Minibinder substitutions at the surface of LolD

Our target is the lipoprotein-releasing system ATP-binding protein LolD.

The target sequence is: MIKLEGITKSFGSLQVLKGIDLEINKGEIVSIVGPSGAGKTTLLQIMGTLDEPDAGTVAIDGTVVSRMKEKELSAFRNKNIGFVFQFHQLLPEFTALENVMIPAFIAGVSSKEANERAMEILAFMGLTDRASHKPNELSGGEKQRVAVARALINHPAVILADEPSGSLDTHNKEDLHQLFFDLRDRLGQTFVIVTHDEGLAKITDRTVHMVDGTIKKD

The minibinder starts as: MSEEARRDLREIIELLEVLGKDFPYLPDMHVFVEEYGKEFDPRLLKKLERSAKKLKVEHDAYMKEHGKQ

Modelled complex:
């Protein structure tokens, strides 16, 4: 499903990734853990095609995404990769429903179809009654659920999450984590989650440990 | 489209491009707006502009508070 081979990355003289080999299987929930500065976010950004590696290859569903031009890569990313960040980044003047629909509009999906998909996903999230609310009318937990719904709208190959529950209290964090497993179990959705939450890391299908830009073999 | 709308569109594209480089929750929005934005309803353009400006302020405040590499 996702294959990283020999991934390196430096910023000036600082080498952040020192040769990463990693394969993510379809339907897998994988956590990536490690100390601050281990390169976890950089790895996720390269996996998500948001940054280019200095060396190595990224393949998603057998497509090597290296050397795609910006417009082609943008379209590929929009259709194949969903993102969930610790800061939800919902557009504040748009409703929950409108926020969820945006990636579908970018993909060229009709307004009617995008609306139907978005309402179905919001219903799955328990947010049907909140669809017409703007972000400032939603709780932090509800905003993150809207962000997950947005990540799902184009039926991506993978959802990449960077500390997705880092700003949530314990109850909302547990609800969000259960949502990830529900989506994997019911829809076969693949997740890669950068987190320092030990409880989450213990229950994912696989835990990848990073230290100093490498994957710990142990 | 009006001169005001063209200015608004350029500003929106620049904001989305900056946001997309650092924390792209809508990673391809600037490309889409660049390609199709002149066909947008002026009310939609203003709504996008207000949202992008507010999100930039919120994003900057978050980064300052959480100081990430």
């Amino acid at each position: 499903m996702i294959k990283l081979e020999g991934i390196t990355k430096s910023f000036g003289s600082l080498q952040v990734l020192k040769g990463i080999d990693l394969e993510i299987n379809k339907g897998e929930i994988v956590s990536i853990v490690g100390p601050s500065g281990a390169g976890k976010t950089t790895l996720l950004q390269i996996m998500g095609t948001l940054d280019e590696p200095d060396a190595g290859t990224v393949a998603i569903d057998g497509t090597v995404v290296s050397r795609m031009k910006e417009k082609e890569l943008s379209a590929f990313r929009n259709k194949n990769i969903g993102f969930v960040f610790q800061f939800h980044q919902l557009l504040p003047e748009f409703t929950a429903l409108e926020n969820v629909m945006i990636p579908a509009f970018i993909a060229g999906v009709s307004s009617k179809e995008a609306n139907e998909r978005a309402m179905e996903i919001l219903a799955f999230m328990g947010l049907t009654d909140r669809a017409s609310h703007k972000p400032n009318e939603l709780s932090g937990g509800e905003k993150q659920r809207v962000a997950v719904a947005r990540a799902l709208i184009n039926h991506p190959a993978v959802i990449l999450a960077d500390e997705p529950s880092g700003s949530l209290d314990t109850h909302n964090k547990e609800d969000l984590h259960q949502l990830f497993f529900d989506l994997r179990d019911r829809l076969g959705q693949t997740f890669v989650i950068v987190t320092h939450d030990e409880g989450l890391a213990k229950i994912t299908d696989r835990t990848v440990h990073m230290v100093d830009g490498t994957i710990k073999k142990d | 489209m009006s001169e005001e709308a063209r200015r608004d569109l350029r500003e929106i594209i620049e904001l989305l491009e900056v946001l997309g480089k650092d924390f792209p929750y809508l990673p391809d929005m600037h490309v889409f707006v660049e390609e199709y934005g002149k066909e947008f309803d002026p009310r939609l353009l203003k709504k996008l502009e207000r949202s992008a400006k507010k999100l930039k302020v919120e994003h900057d405040a978050y980064m300052k508070e959480h100081g990430k590499q």

Every structure and every change in binding here is computed, and none is measured.

If we change binder Asp28 to Gln, predicted binding goes down. Asp28, in the binder's second helix, hydrogen-bonds to target Ser74 and forms a salt bridge with target Arg77. Glutamine is longer and uncharged, so it probably gives up that pairing, although the mutant cannot be placed reliably enough to tell. The starting sequence remains our working design.

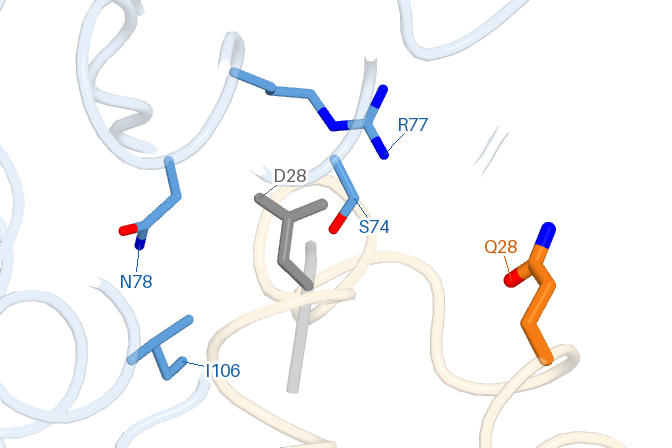
Asp28 to Gln, overlaid on the earlier pose, with the old side chain in gray, the new one in orange, and target Ser74, Arg77, Asn78 and Ile106 in blue. These views use one predicted model apiece and draw its polar contacts as dashes; the text counts only contacts that most of the models share.

With binder Tyr25 to Gln and Ser51 to Trp together, predicted affinity falls sharply. Tyr25, in the second helix, hydrogen-bonds to target Gln89 and rests against Arg150. Binder Ser51, in the third helix, nestles among target Leu91, Glu93 and Phe94. The mutant has no trustworthy bound structure, so we cannot divide the blame between removing one ring and adding another.

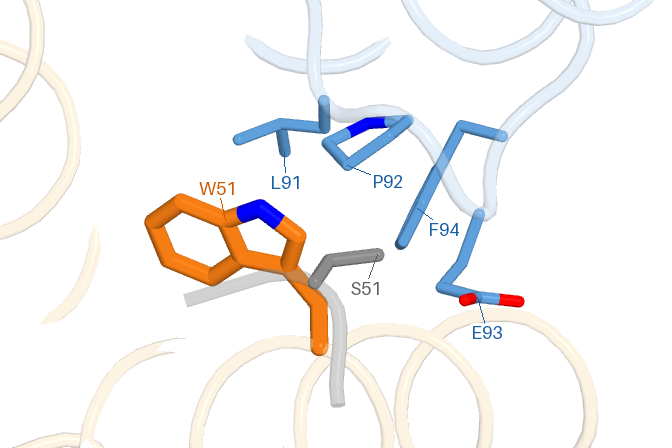
Ser51 to Trp, with target Leu91, Pro92, Glu93 and Phe94.

Binding after binder Glu34 to Lys is predicted to be stronger. This reverses a charge on the second helix, yet neither side chain keeps a steady contact with LolD. Nearby, binder Val31 now meets target Ser74, while binder Met29 leaves target Ile106. These shifts do not clearly explain the gain. Lys34 joins the working design.

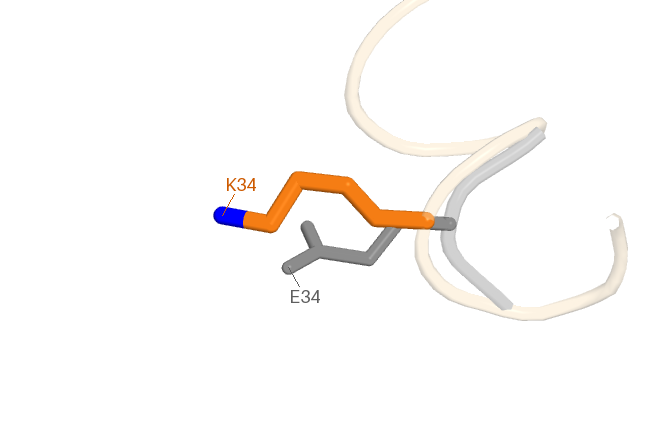
Glu34 to Lys, with no target residue near enough to draw.

The bottom line on binder Asp28 to Ala is poorer predicted binding. In the working design, the aspartate hydrogen-bonds to the backbone of target Asn78 as well as engaging Ser74 and Arg77. Alanine touches target Ser74, Asn78 and Ile106, but a methyl group offers neither hydrogen bonds nor charge. Simple contact seems a poor replacement for those polar interactions, and Asp28 stays.

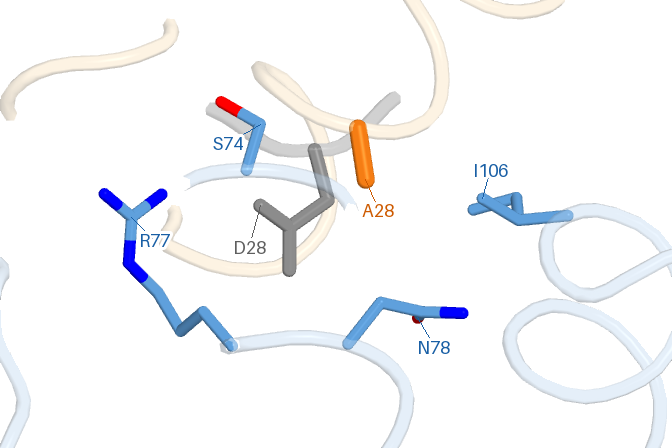
Asp28 to Ala, with target Ser74, Arg77, Asn78 and Ile106.

If we change binder Ser51 to Gly, computed binding goes down. Serine hydrogen-bonds to the backbone of target Glu93. Glycine loses that bond and only grazes target Leu91, Pro92 and Glu93, and its flexibility may also loosen the helix. Binder Arg50 gains a salt bridge to target Glu93, apparently without making up the difference, so we keep the serine.

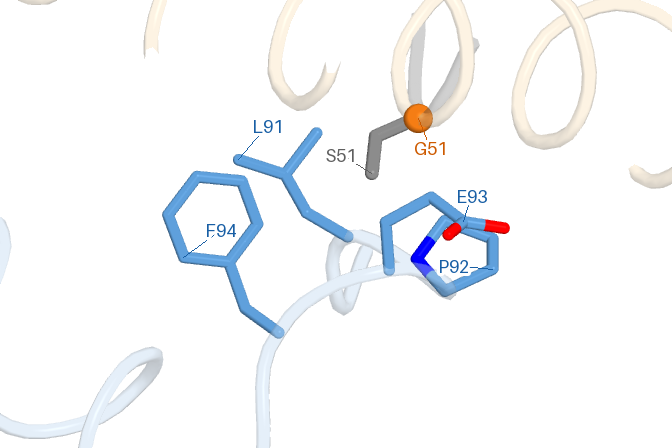
Ser51 to Gly, with target Leu91, Pro92, Glu93 and Phe94.

Modelled affinity following binder Tyr25 to His and Phe32 to Val drops far below that of the working design. Tyr25 lies against target Gln89 and Arg150, while binder Phe32, further along the second helix, covers target Ile106. Both replacements are smaller and may leave those surfaces poorly covered. With the mutant's placement uncertain and the changes made together, we cannot single out either one.

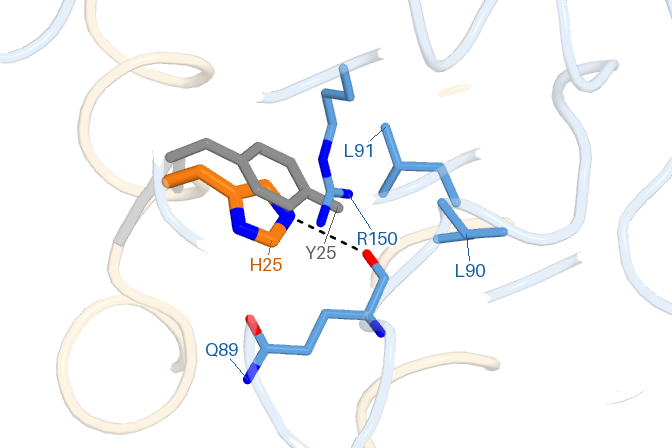
Tyr25 to His, with target Gln89, Leu90, Leu91 and Arg150.

Binding after binder Asp28 to Glu is predicted to be much weaker. Glutamate keeps the salt bridge to target Arg77, but the hydrogen bonds to Ser74 and the Asn78 backbone disappear, and binder Tyr25 loses its packing against target Gln89. So charge alone seems insufficient, and the extra methylene may put the carboxylate out of register. The contacts do not explain why this costs more than alanine does.

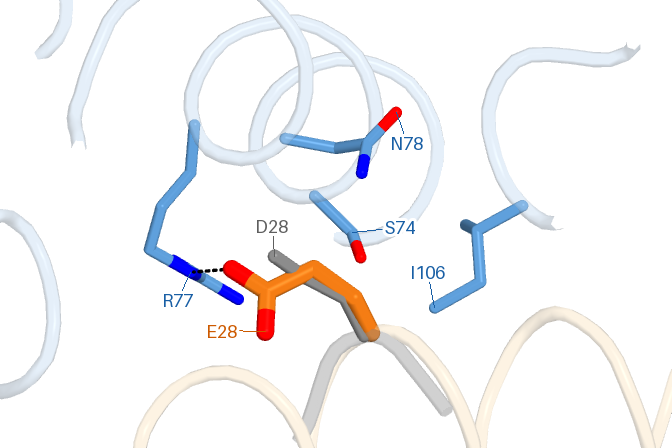
Asp28 to Glu, with target Ser74, Arg77, Asn78 and Ile106.

For binder Asp28 to Thr, the verdict is poorer predicted binding. Threonine is close to aspartate in size and touches target Asn78 and Ile106, but it reproduces neither the hydrogen bonds nor the salt bridge. Binder Tyr62 also loses its packing against target Gln86. We can infer that this site prefers short reach and negative charge together.

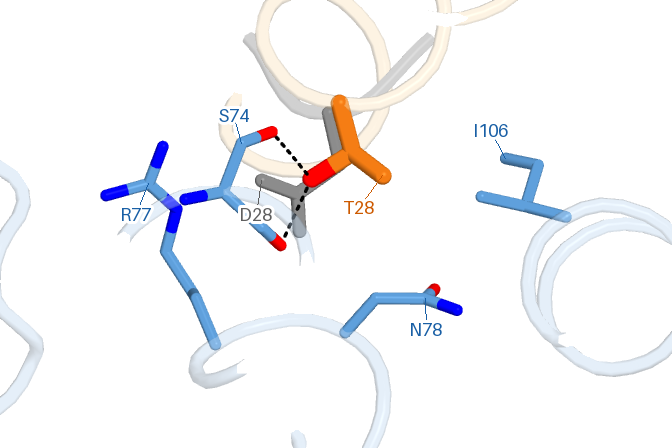
Asp28 to Thr, with target Ser74, Arg77, Asn78 and Ile106.

If we change binder Ser51 to Trp on its own, predicted binding goes down steeply. No dependable complex emerges, but a bulky indole probably cannot fit where serine tucks against the backbone of target Glu93. This substitution could therefore account for the earlier loss when it is paired with Tyr25 to Gln, though that does not make the glutamine harmless.

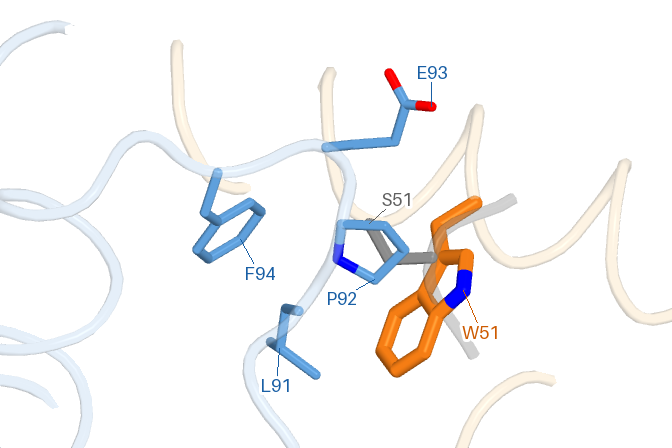
Ser51 to Trp, with target Leu91, Pro92, Glu93 and Phe94.

Computed affinity following binder Lys47 to Asn decreases greatly. From the third helix, lysine lays its long chain along target Glu93 and Phe94 and pairs its charged tip with Glu98. The mutant's binding arrangement is unresolved, but a short, neutral asparagine seems ill suited to either job.

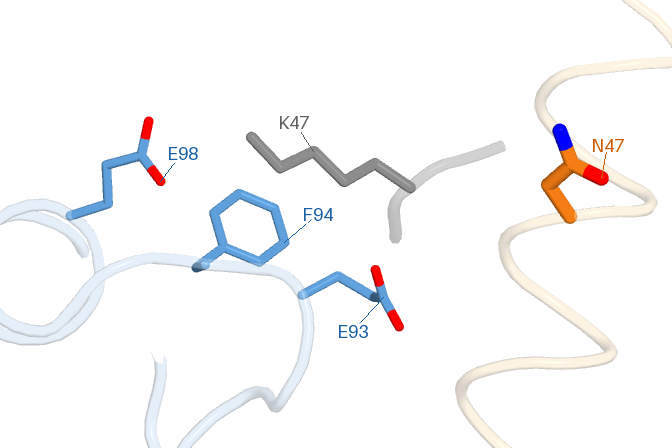
Lys47 to Asn, overlaid on the earlier pose, with target Glu93, Phe94 and Glu98.

Binding after binder Asp28 to Tyr is expected to be far weaker. Tyrosine removes the charge that pairs with target Arg77 and brings a large ring to where a compact side chain bonds with Ser74 and Asn78. Crowding is plausible, although we have no reliable structure to confirm it.

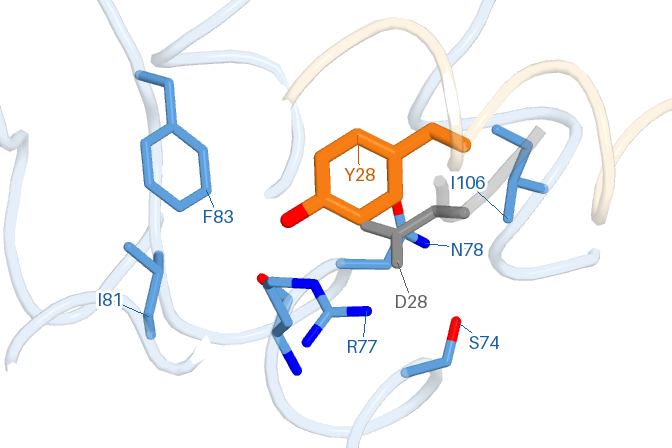
Asp28 to Tyr, with target Ser74, Arg77, Asn78, Ile81, Phe83 and Ile106.

The bottom line on binder Leu48 to Thr is much poorer predicted binding. Leu48, in the third helix, joins binder Leu44 and Lys47 against the ring of target Phe94. Threonine is shorter, more polar and less comfortable in a helix. It may weaken that hydrophobic cluster, though how this mutant sits on LolD is unclear.

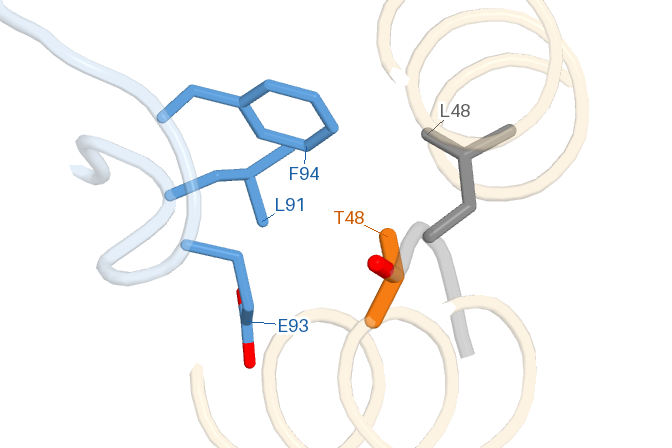
Leu48 to Thr, with target Leu91, Glu93 and Phe94.

If we change binder Lys21 to Leu and Phe32 to Asp, modelled binding goes down a long way. Lys21, in the first helix, has no lasting contact with LolD, whereas Phe32 leans on target Ile106. Putting a carboxylate beside that nonpolar side chain is the likelier problem, but neither substitution is tested alone and the bound structure is uncertain. The working design still carries only Glu34 to Lys.

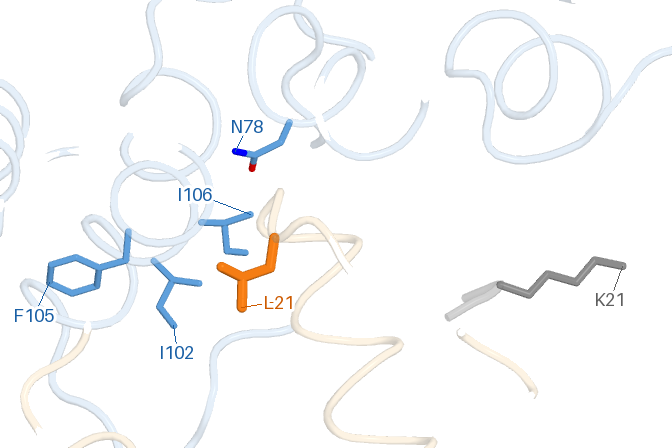
Lys21 to Leu, overlaid on the earlier pose, with target Asn78, Ile102, Phe105 and Ile106.

Predicted affinity following binder Phe23 to Val and Ala52 to Leu increases greatly. In the loop before the second helix, valine touches target Gln89 just as phenylalanine does. In the third helix, leucine brushes target Leu91, where alanine has no steady contact. Meanwhile, binder Met29 regains target Ile106, and binder Phe32 reaches target Phe105. The pair may help the second helix settle onto this hydrophobic patch, but we cannot credit either alone. Both enter the working design.

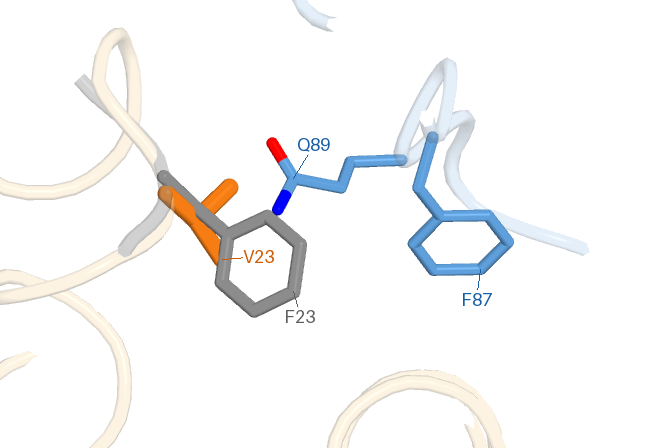
Phe23 to Val, with target Phe87 and Gln89.

Binding after binder Pro27 to Arg is predicted to be much stronger. Proline, in the second helix, only skims target Leu50, Ser74 and Arg77. Arginine lies against Leu50 and hydrogen-bonds to its backbone, and binder Val31 picks up target Lys71. These gains, perhaps helped by removing proline from a helix, appear to outweigh having a positive charge near target Arg77. The improvement also survives binder Asp28 losing its bond to target Asn78, and binder Phe32 and Ser51 leaving target Phe105 and Leu91, respectively. We keep Arg27.

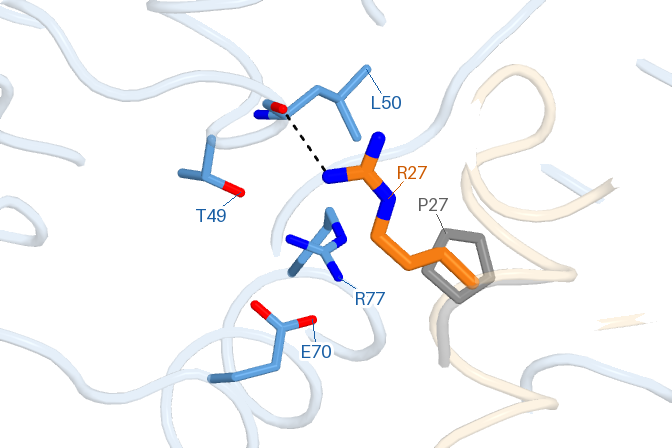
Pro27 to Arg, with target Thr49, Leu50, Glu70 and Arg77.

The best design overall combines Phe23 to Val, Pro27 to Arg, Glu34 to Lys and Ala52 to Leu. It is predicted to bind far better than the start, and its interface is modelled with confidence.

Its sequence is: MSEEARRDLREIIELLEVLGKDVPYLRDMHVFVKEYGKEFDPRLLKKLERSLKKLKVEHDAYMKEHGKQ

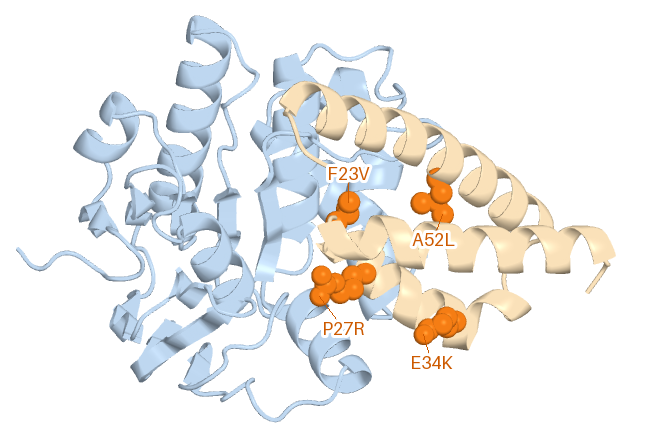
The whole final complex, with LolD in pale blue, the binder in pale orange, and side chains that differ from the start as orange spheres.

So what does LolD want from a binder? Along the binder's second helix, the predictions favor a short acid, Asp28, facing target Ser74 and Arg77, and a long hydrogen-bond donor, Arg27, reaching the backbone of target Leu50. They also support keeping aromatic Tyr25 near target Gln89 and Arg150, and Phe32 on target Ile106, though that evidence comes from paired substitutions.

Along the third helix, they favor a long, positive Lys47 for target Glu98, a hydrophobic Leu48 against target Phe94, and a small Ser51 bonding to the backbone of target Glu93. Nonpolar binder Val23 and Leu52 are favored as a pair, and Lys34 is favored without an evident partner.

The predictions argue against lengthening or neutralizing binder Asp28, putting a bulky ring or glycine at position 51, and trading the long side chains at 47 and 48 for short polar ones. On this surface, a side chain's reach and shape appear to matter as much as its charge.